# Minibinder mutants against adenylate kinase

The target is adenylate kinase from Actinomycetota.

Target sequence: MGRRLLILGPPGAGKGTQATVLCRAIGIPHISTGEMLRDHVARETALGRRAREIMESGDLVPDEIVIGMVEERIGQPDAACGFLLDGFPRTRAQAEALDEVLGDEGLDAVIVVEVAEDELVERILKRGRSDDTEEAVRNRLTVYHSQTAPLIEFYLGRGLVRSVDGVGAIEEVLARIVGVLGA

Starting binder: SMTYSEEFLEFARVFSREAGVSPAEAFLEIGISEKSFNRLMALAESGDGPEELSRLFKELAAEDDDEELMIYEHLHNNYGKEVVRLYYLLMNQ

Modelled complex:
């Protein structure tokens, strides 16, 4: 069974920590697409040089460039048994483009780490930089939700969404994630 | 060529213009509090610490690479290419 996964979650949900421990537990690479893009730019690969030029003009990197980077990465031997995408896709259009690249099988599951907004605000303020305010934190969450809602809708319509309560110890949340993946 | 401080002040001005609100209100839109905005402006206007301005702005503007990409998309969709270009320059210097 393939383990072609996407993880979603708002700031403060612990998505990154859970991505790391999940990938370690089930032996698949964690593919942070933001890190991947930055790495391509820093190494001045062909895709990285093109992406930098586009962003310097004030445009968004076209989905085809990011998908090219993803294709290259998932074609590596360590991704043969699966992978966890983190940070791409972020929009419905990107999800449609990714499905075309992945072919008939597509993704196997989309993990959505859920935490109530008040809990997220509390976590961010508690950990936070001393000058954060509740209003600033809630505005960051609003940006996240406005960008992510259509994406979740897309995958929910395909029966791929696996929602997980993100409240609890790292090990407890990991067990919930493994449980919804049907280990 | 523009200093980091000059680019920051230009970003604040352009973002405010495109958002149709004060610079402080525009920065709040992307999760930077008024207190933090005032600190950034003080650093930029003094000209004394462009390295500290850069470090602080990058820390406040996005928590990680993936949030940074989300902010690019948000700014592009709502405020246009000039805001995105200036944000990119500030995040990548």
């Amino acid at each position: 069974m393939g383990r072609r996964l996407l993880i979603l979650g708002p700031p403060g949900a612990g998505k990154g920590t859970q991505a790391t421990v999940l990938c370690r537990a089930i032996g698949i690479p964690h593919i942070s697409t933001g890190e991947m893009l930055r790495d391509h730019v820093a190494r001045e690969t062909a895709l990285g040089r093109r992406a930098r030029e586009i962003m310097e003009s004030g445009d968004l990197v076209p989905d085809e460039i990011v998908i090219g980077m993803v294709e290259e990465r998932i074609g590596q031997p360590d991704a043969a048994c699966g992978f966890l995408l983190d940070g791409f896709p972020r929009t419905r259009a990107q999800a449609e483009a990714l499905d075309e690249v992945l072919g008939d099988e597509g993704l196997d599951a989309v993990i959505v780490v859920e935490v109530a907004e008040d809990e997220l605000v509390e976590r961010i303020l508690k950990r936070g930089r001393s000058d954060d305010t509740e209003e600033a934190v809630r505005n960051r969450l609003t940006v996240y939700h406005s960008q992510t809602a259509p994406l979740i809708e897309f995958y929910l319509g395909r029966g791929l969404v696996r929602s997980v309560d993100g409240v609890g110890a790292i090990e407890e949340v990991l067990a919930r994630i493994v449980g919804v993946l049907g280990a | 060529s523009m200093t980091y401080s000059e680019e920051f002040l230009e970003f604040a001005r352009v973002f405010s213009r495109e958002a149709g609100v004060s610079p402080a209100e525009a920065f709040l839109e992307i999760g930077i509090s008024e207190k933090s905005f005032n600190r950034l402006m003080a650093l930029a206007e003094s000209g004394d610490g462009p390295e500290e301005l850069s470090r602080l702005f990058k820390e406040l503007a996005a928590e990680d690479d993936d949030e940074e990409l989300m902010i690019y998309e948000h700014l592009h969709n709502n405020y246009g290419k000039e805001v995105v270009r200036l944000y990119y320059l500030l995040m990548n210097q």

All structures and binding effects here are computed, not measured, and may be mistaken.

## Aspartate in place of Glu59

How does predicted affinity change with aspartate in place of the binder's Glu59? It holds steady. In helix 4, glutamate rests against target Arg129, while the shorter aspartate only grazes it, apparently at little cost. The starting design remains the running best.

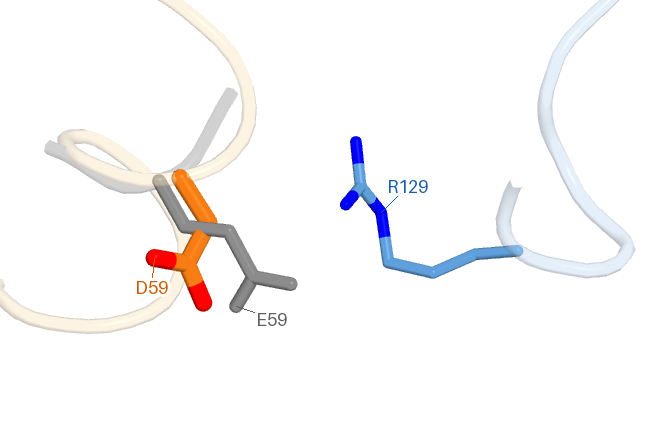
Aspartate in place of Glu59 near target Arg129, with the old side chain gray, the new one orange and target residues blue. In every panel, a dashed line is a polar contact in that particular model; the text counts only contacts that most of the models share.

## Alanine in place of Asp65

What does alanine in place of Asp65 do to recognition of the target? Predicted recognition improves. This helix 5 position still touches target Gly34, Glu35 and Arg38, but loses its salt bridge to Arg38. Binder Tyr72 gains hydrogen bonds to the backbone of target Met55 and Asp59. Removing a negative charge beside target Glu35 may outweigh the lost bridge. Ala65 is carried forward.

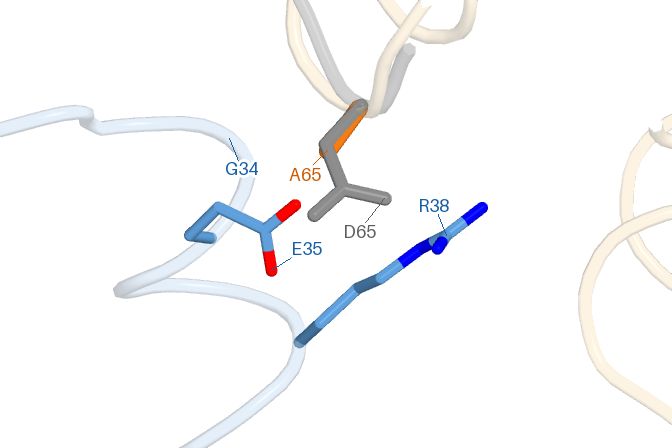
Alanine in place of Asp65, with target Gly34, Glu35 and Arg38.

## Alanine in place of Ser36

Does alanine in place of Ser36 leave the target more firmly bound? No, predicted binding is about as firm as in the running best. In helix 3, serine only brushes target Asp131, whereas alanine settles against it. The hydroxyl seems dispensable, but the mutation is not kept.

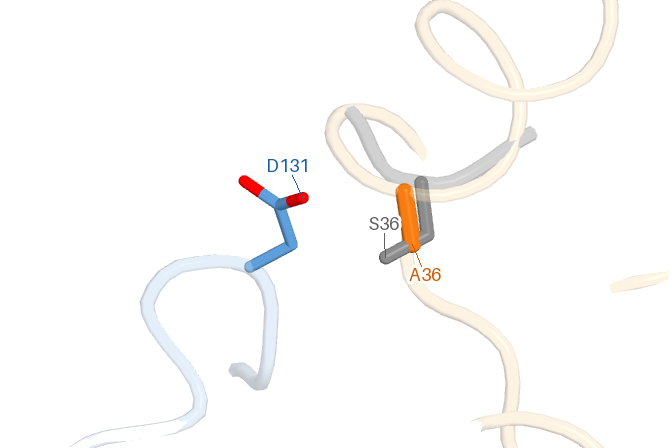
Alanine in place of Ser36, with target Asp131.

## Tyrosine in place of Leu28, histidine in place of Glu29, phenylalanine in place of Ile71

What happens to predicted affinity with these mutations? It stays about level, so none is kept. Leu28, in helix 2, lies against target Glu135 and Ala136 and makes a backbone hydrogen bond to Asn139. Binder Glu29 beside it and Ile71 in helix 5 only skim the target. None of the replacements holds a steady contact, and the contacts do not explain why this costs so little.

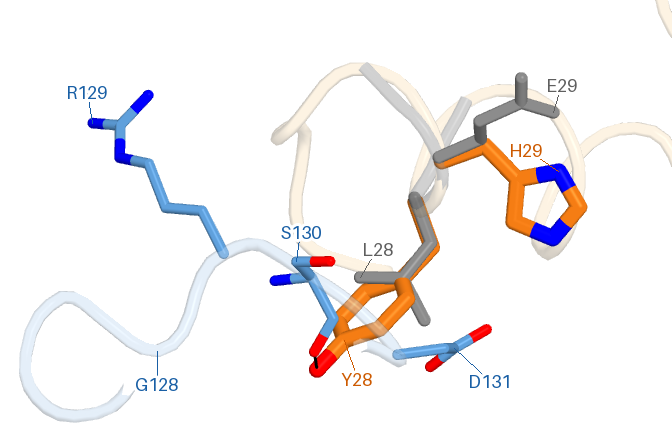
Tyrosine in place of Leu28 and histidine in place of Glu29 near target Gly128 to Asp131, with the old binder laid onto the new pose.

## Aspartate in place of Gly31, glutamine in place of Lys35, tryptophan in place of Tyr72

How do these mutations affect recognition? Predicted recognition suffers greatly, and they are dropped. In the running best, loop residue Gly31 hardly meets the target, Lys35 in helix 3 touches target Asp131, and Tyr72 in helix 5 nestles against target Met55, Asp59 and Leu60. The mutant cannot be placed reliably. Tryptophan is bulkier and lacks tyrosine's hydroxyl, which may matter, but its effect is not isolated.

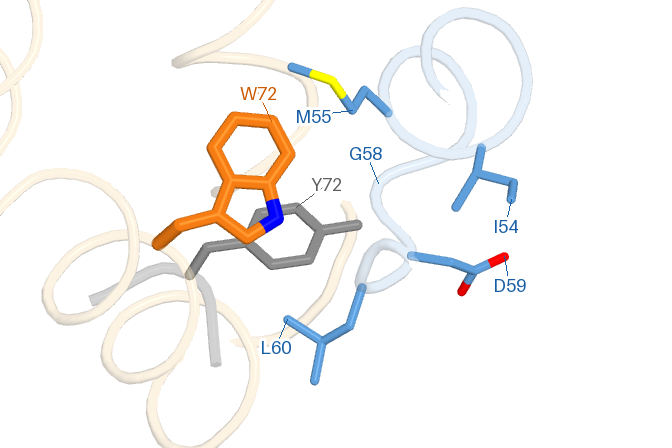
Tryptophan in place of Tyr72, with target Met55, Asp59 and Leu60.

## Tryptophan in place of Glu59, asparagine in place of Tyr72, lysine in place of His76

Is the target held more firmly by this mutant? No, predicted binding is far weaker, and the running best stands. Beforehand, binder Glu59 forms a salt bridge with target Arg129, while Tyr72 and His76 in helix 5 cover target Asp59 and Leu60. Losing both rings could strip that patch of its packing, though the mutant's placement is too uncertain to tell.

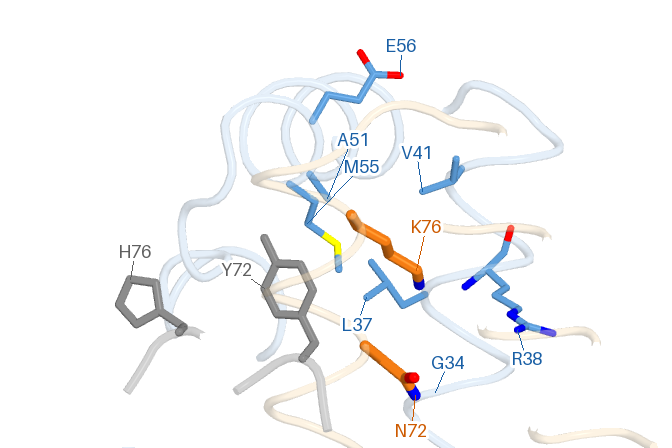
Asparagine in place of Tyr72 and lysine in place of His76, laid onto the earlier design's pose, with target Leu37, Arg38, Met55 and Glu56.

## Phenylalanine in place of Glu67, lysine in place of Arg85, phenylalanine in place of Tyr88

How does predicted affinity respond to this combination? It hardly moves, and nothing is carried forward. In helix 5, Glu67's salt bridge with target Arg140 gives way to a ring lying against Arg140 and Pro11, perhaps an even trade. In helix 6, Lys85 retains target Ser57 but loses Glu56. Binder Phe88 touches target Met55 and Glu56 as tyrosine does, suggesting that the ring suffices.

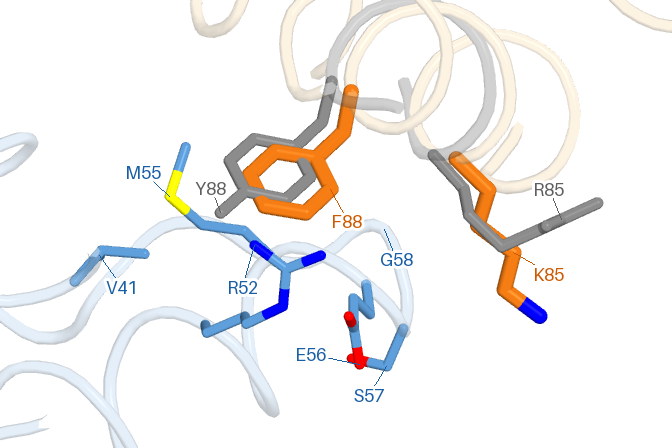
Phenylalanine in place of Tyr88 and lysine in place of Arg85, with target Met55, Glu56 and Ser57.

## Tryptophan in place of Glu73

What effect does tryptophan in place of Glu73 have on recognition? Modelled recognition suffers, so glutamate stays. From helix 5, glutamate touches target Leu60 and pairs with the charge of Arg90. Tryptophan contacts both, plus target Gln94, but cannot form a salt bridge. Charge pairing probably matters more here than bulk.

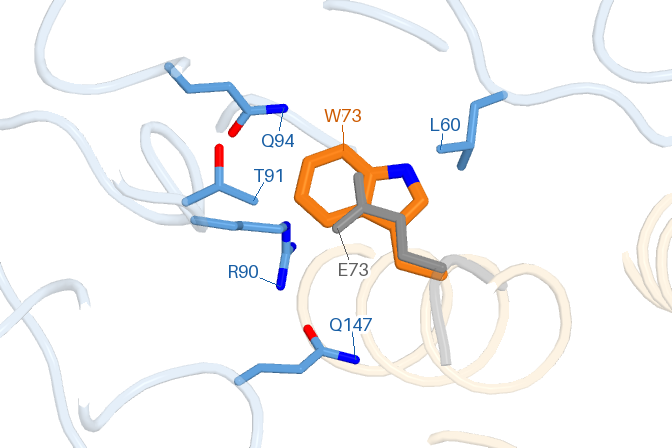
Tryptophan in place of Glu73, with target Leu60, Arg90 and Gln94.

## Proline in place of Asp66

Does proline in place of Asp66 give a firmer hold? No, the predicted hold is weaker, and aspartate stays. This helix 5 aspartate hydrogen-bonds to target Ser32 and the backbone of Gly34, despite the like charge of target Asp86 nearby. Proline makes no lasting contact. Its side chain cannot accept those bonds and may also distort the helix.

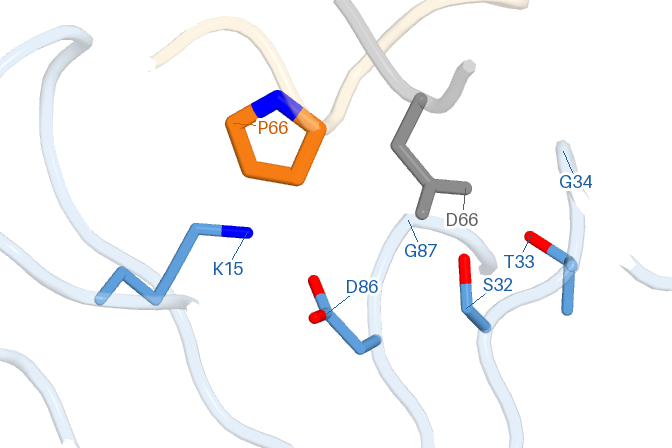
Proline in place of Asp66, with target Ser32, Gly34, Asp86 and Gly87.

## Leucine in place of Glu67, glutamate in place of Tyr72, lysine in place of Arg85

How well does this mutant recognise the target? Predicted recognition is far poorer, and the mutant is set aside. Leu67 loses the bridge to target Arg140, Glu72 retains only target Leu60, and Lys85 touches only target Glu56. Binder Asp66 also loses its hydrogen bonds to target Ser32 and Gly34. Since Lys85 is tolerated in an earlier mutant, the helix 5 mutations are the likelier causes.

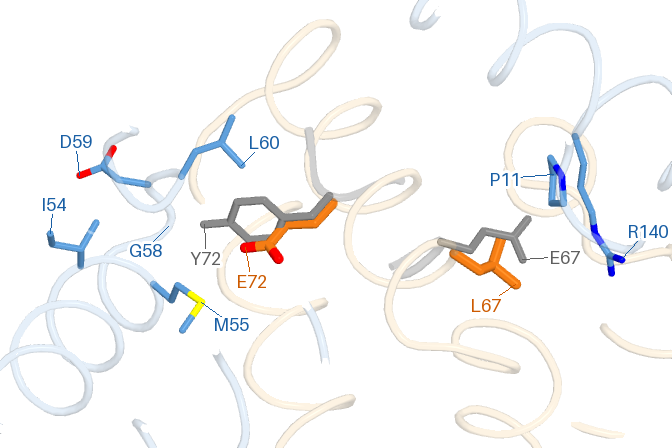
Glutamate in place of Tyr72 and leucine in place of Glu67, with target Met55, Asp59, Leu60 and Arg140.

## Valine in place of Ile32, lysine in place of Ser36, tyrosine in place of His76

Do these mutations bind the target more firmly? No, about as firmly in the prediction, so none is kept. Loop position 32 loses a faint contact with target Ala136, and Lys36, like serine, scarcely reaches target Asp131. Tyr76 covers target Asp59 and Leu60 as histidine does. Binder Tyr72 loses its hydrogen bonds to the target backbone, which suggests they are not essential.

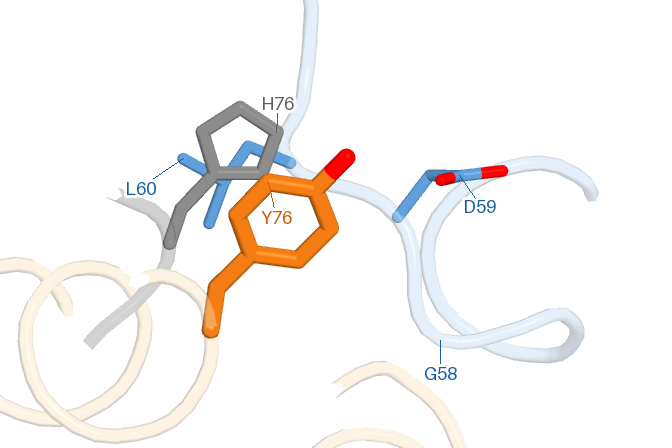
Tyrosine in place of His76, with target Gly58, Asp59 and Leu60.

## Lysine in place of Glu29, alanine in place of Ser36, tyrosine in place of Met70

What does this combination do to recognition? Predicted recognition improves. In helix 5, Met70 touches target Val143, Tyr144 and Gln147, and tyrosine exchanges Val143 for Arg90. An aromatic ring can pack well against arginine and another tyrosine. Binder Lys29 stays at the fringe, near target Asn139 and Val143, and Ala36 again meets target Asp131. With Ala36 neutral alone, Tyr70 is a plausible contributor, but no mutant isolates it. All three join the running best.

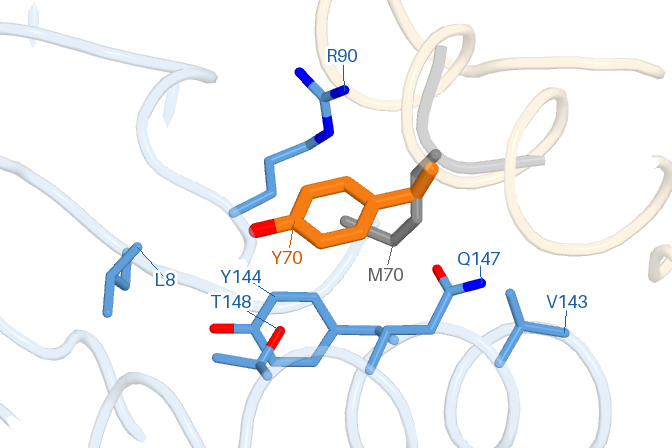
Tyrosine in place of Met70, with target Arg90, Val143, Tyr144 and Gln147.

## Glutamine in place of Asp66, tyrosine in place of Val84, asparagine in place of Arg85

Where does predicted affinity go with these mutations? It falls sharply, and they are discarded. Gln66 reaches target Lys15 but gives up hydrogen bonds to Ser32, Thr33 and Gly34. In helix 6, Tyr84 extends valine's contact with target Gly58 to Met55 and Asp59, while Asn85 largely withdraws from target Glu56 and Ser57. The proline result points to losing Asp66, though the other mutations may contribute.

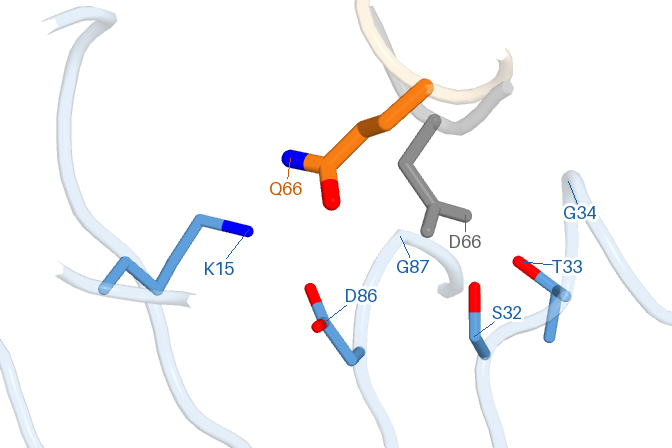
Glutamine in place of Asp66, with target Lys15, Ser32, Thr33 and Gly34.

## Phenylalanine in place of Leu28, lysine in place of Glu67, tyrosine in place of His76

Does this mutant grip more firmly than the running best? No, its predicted grip is looser, and it is not kept. Phe28 loses leucine's contacts with target Glu135, Ala136 and Asn139. Lys67 loses target Pro11 and Arg140, which may repel its positive charge. Tyr76 adds target Asp59 to its Leu60 contact, apparently without making up the difference.

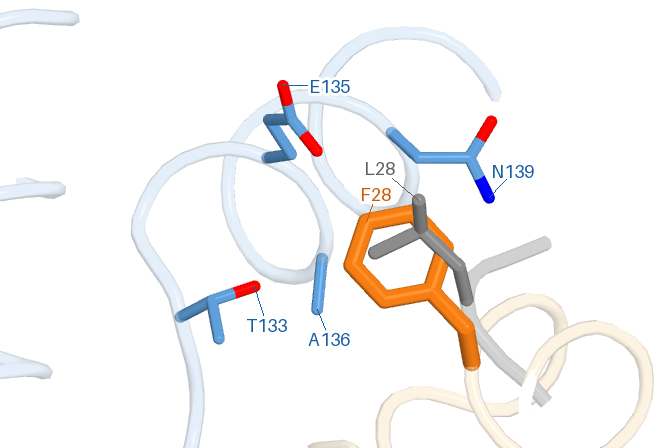
Phenylalanine in place of Leu28, with target Glu135, Ala136 and Asn139.

## Alanine in place of Glu67

What change in predicted affinity comes from alanine in place of Glu67? It falls steeply, so glutamate stays. Alanine loses both the salt bridge to target Arg140 and the packing against Pro11. Engaging this patch seems to be what counts: phenylalanine does so in a tolerated mutant, whereas leucine, lysine and alanine do not.

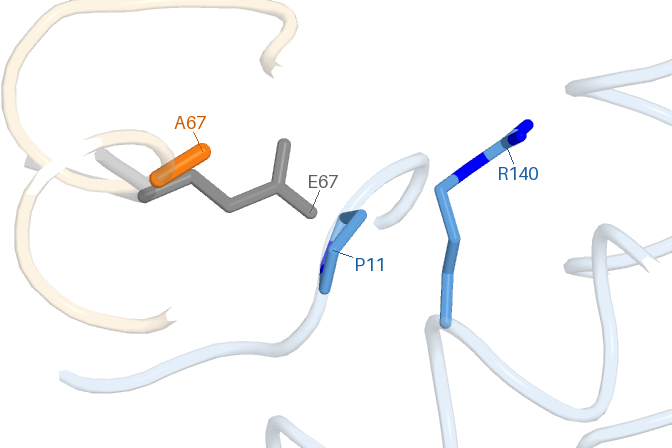
Alanine in place of Glu67, with target Pro11 and Arg140.

## Aspartate in place of Asn92

How does aspartate in place of Asn92 affect recognition? Predicted recognition looks essentially the same, and the mutation is not kept. In the binder's terminal loop, asparagine hydrogen-bonds to target Arg38, while aspartate merely grazes Val41. A bond so near the chain's end may be worth little.

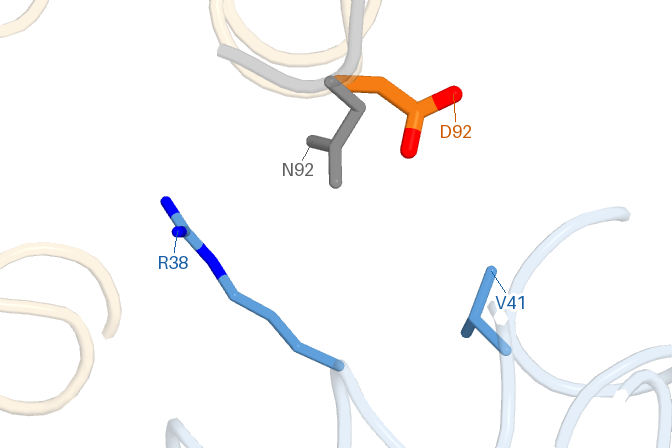
Aspartate in place of Asn92, with target Arg38 and Val41.

## The overall best design

The best design has lysine in place of Glu29, alanine in place of both Ser36 and Asp65, and tyrosine in place of Met70. It is predicted to bind far better than the start, with a confidently modelled interface.

Final binder: SMTYSEEFLEFARVFSREAGVSPAEAFLKIGISEKAFNRLMALAESGDGPEELSRLFKELAAEDADEELYIYEHLHNNYGKEVVRLYYLLMNQ

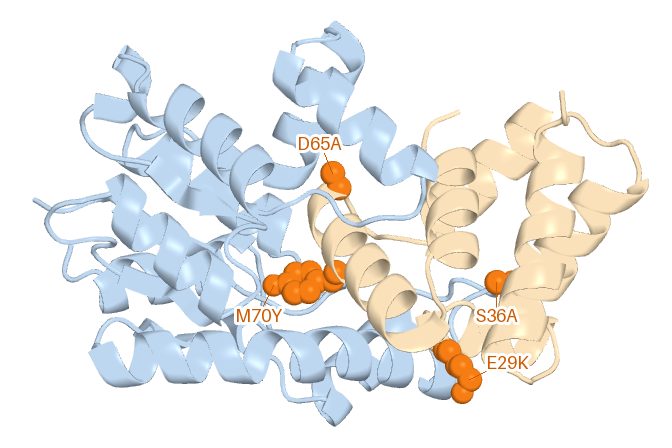
The final complex, with the target pale blue, the binder pale orange and side chains that differ from the start as orange spheres.

## What this target wants from a binder

The predictions favor an interface carried by binder helix 5. Its acids have specific partners: Asp66 hydrogen-bonds to target Ser32 through Gly34, Glu67 pairs with target Arg140, and Glu73 with target Arg90. At binder position 65, small, neutral alanine does better than aspartate.

On the less direct evidence of combined mutations, they also favor Tyr70 against target Arg90 and Tyr144, and Tyr72 against target Met55. Binder positions 76 and 88 appear to accept other rings, and positions 36 and 92 tolerate the replacements tried.

The predictions argue against proline or glutamine at binder position 66, side chains at 67 that leave target Arg140 unengaged, and tryptophan at 73. Replacing Tyr72 also looks risky, since every mutant lacking it fares far worse, although always with other mutations present.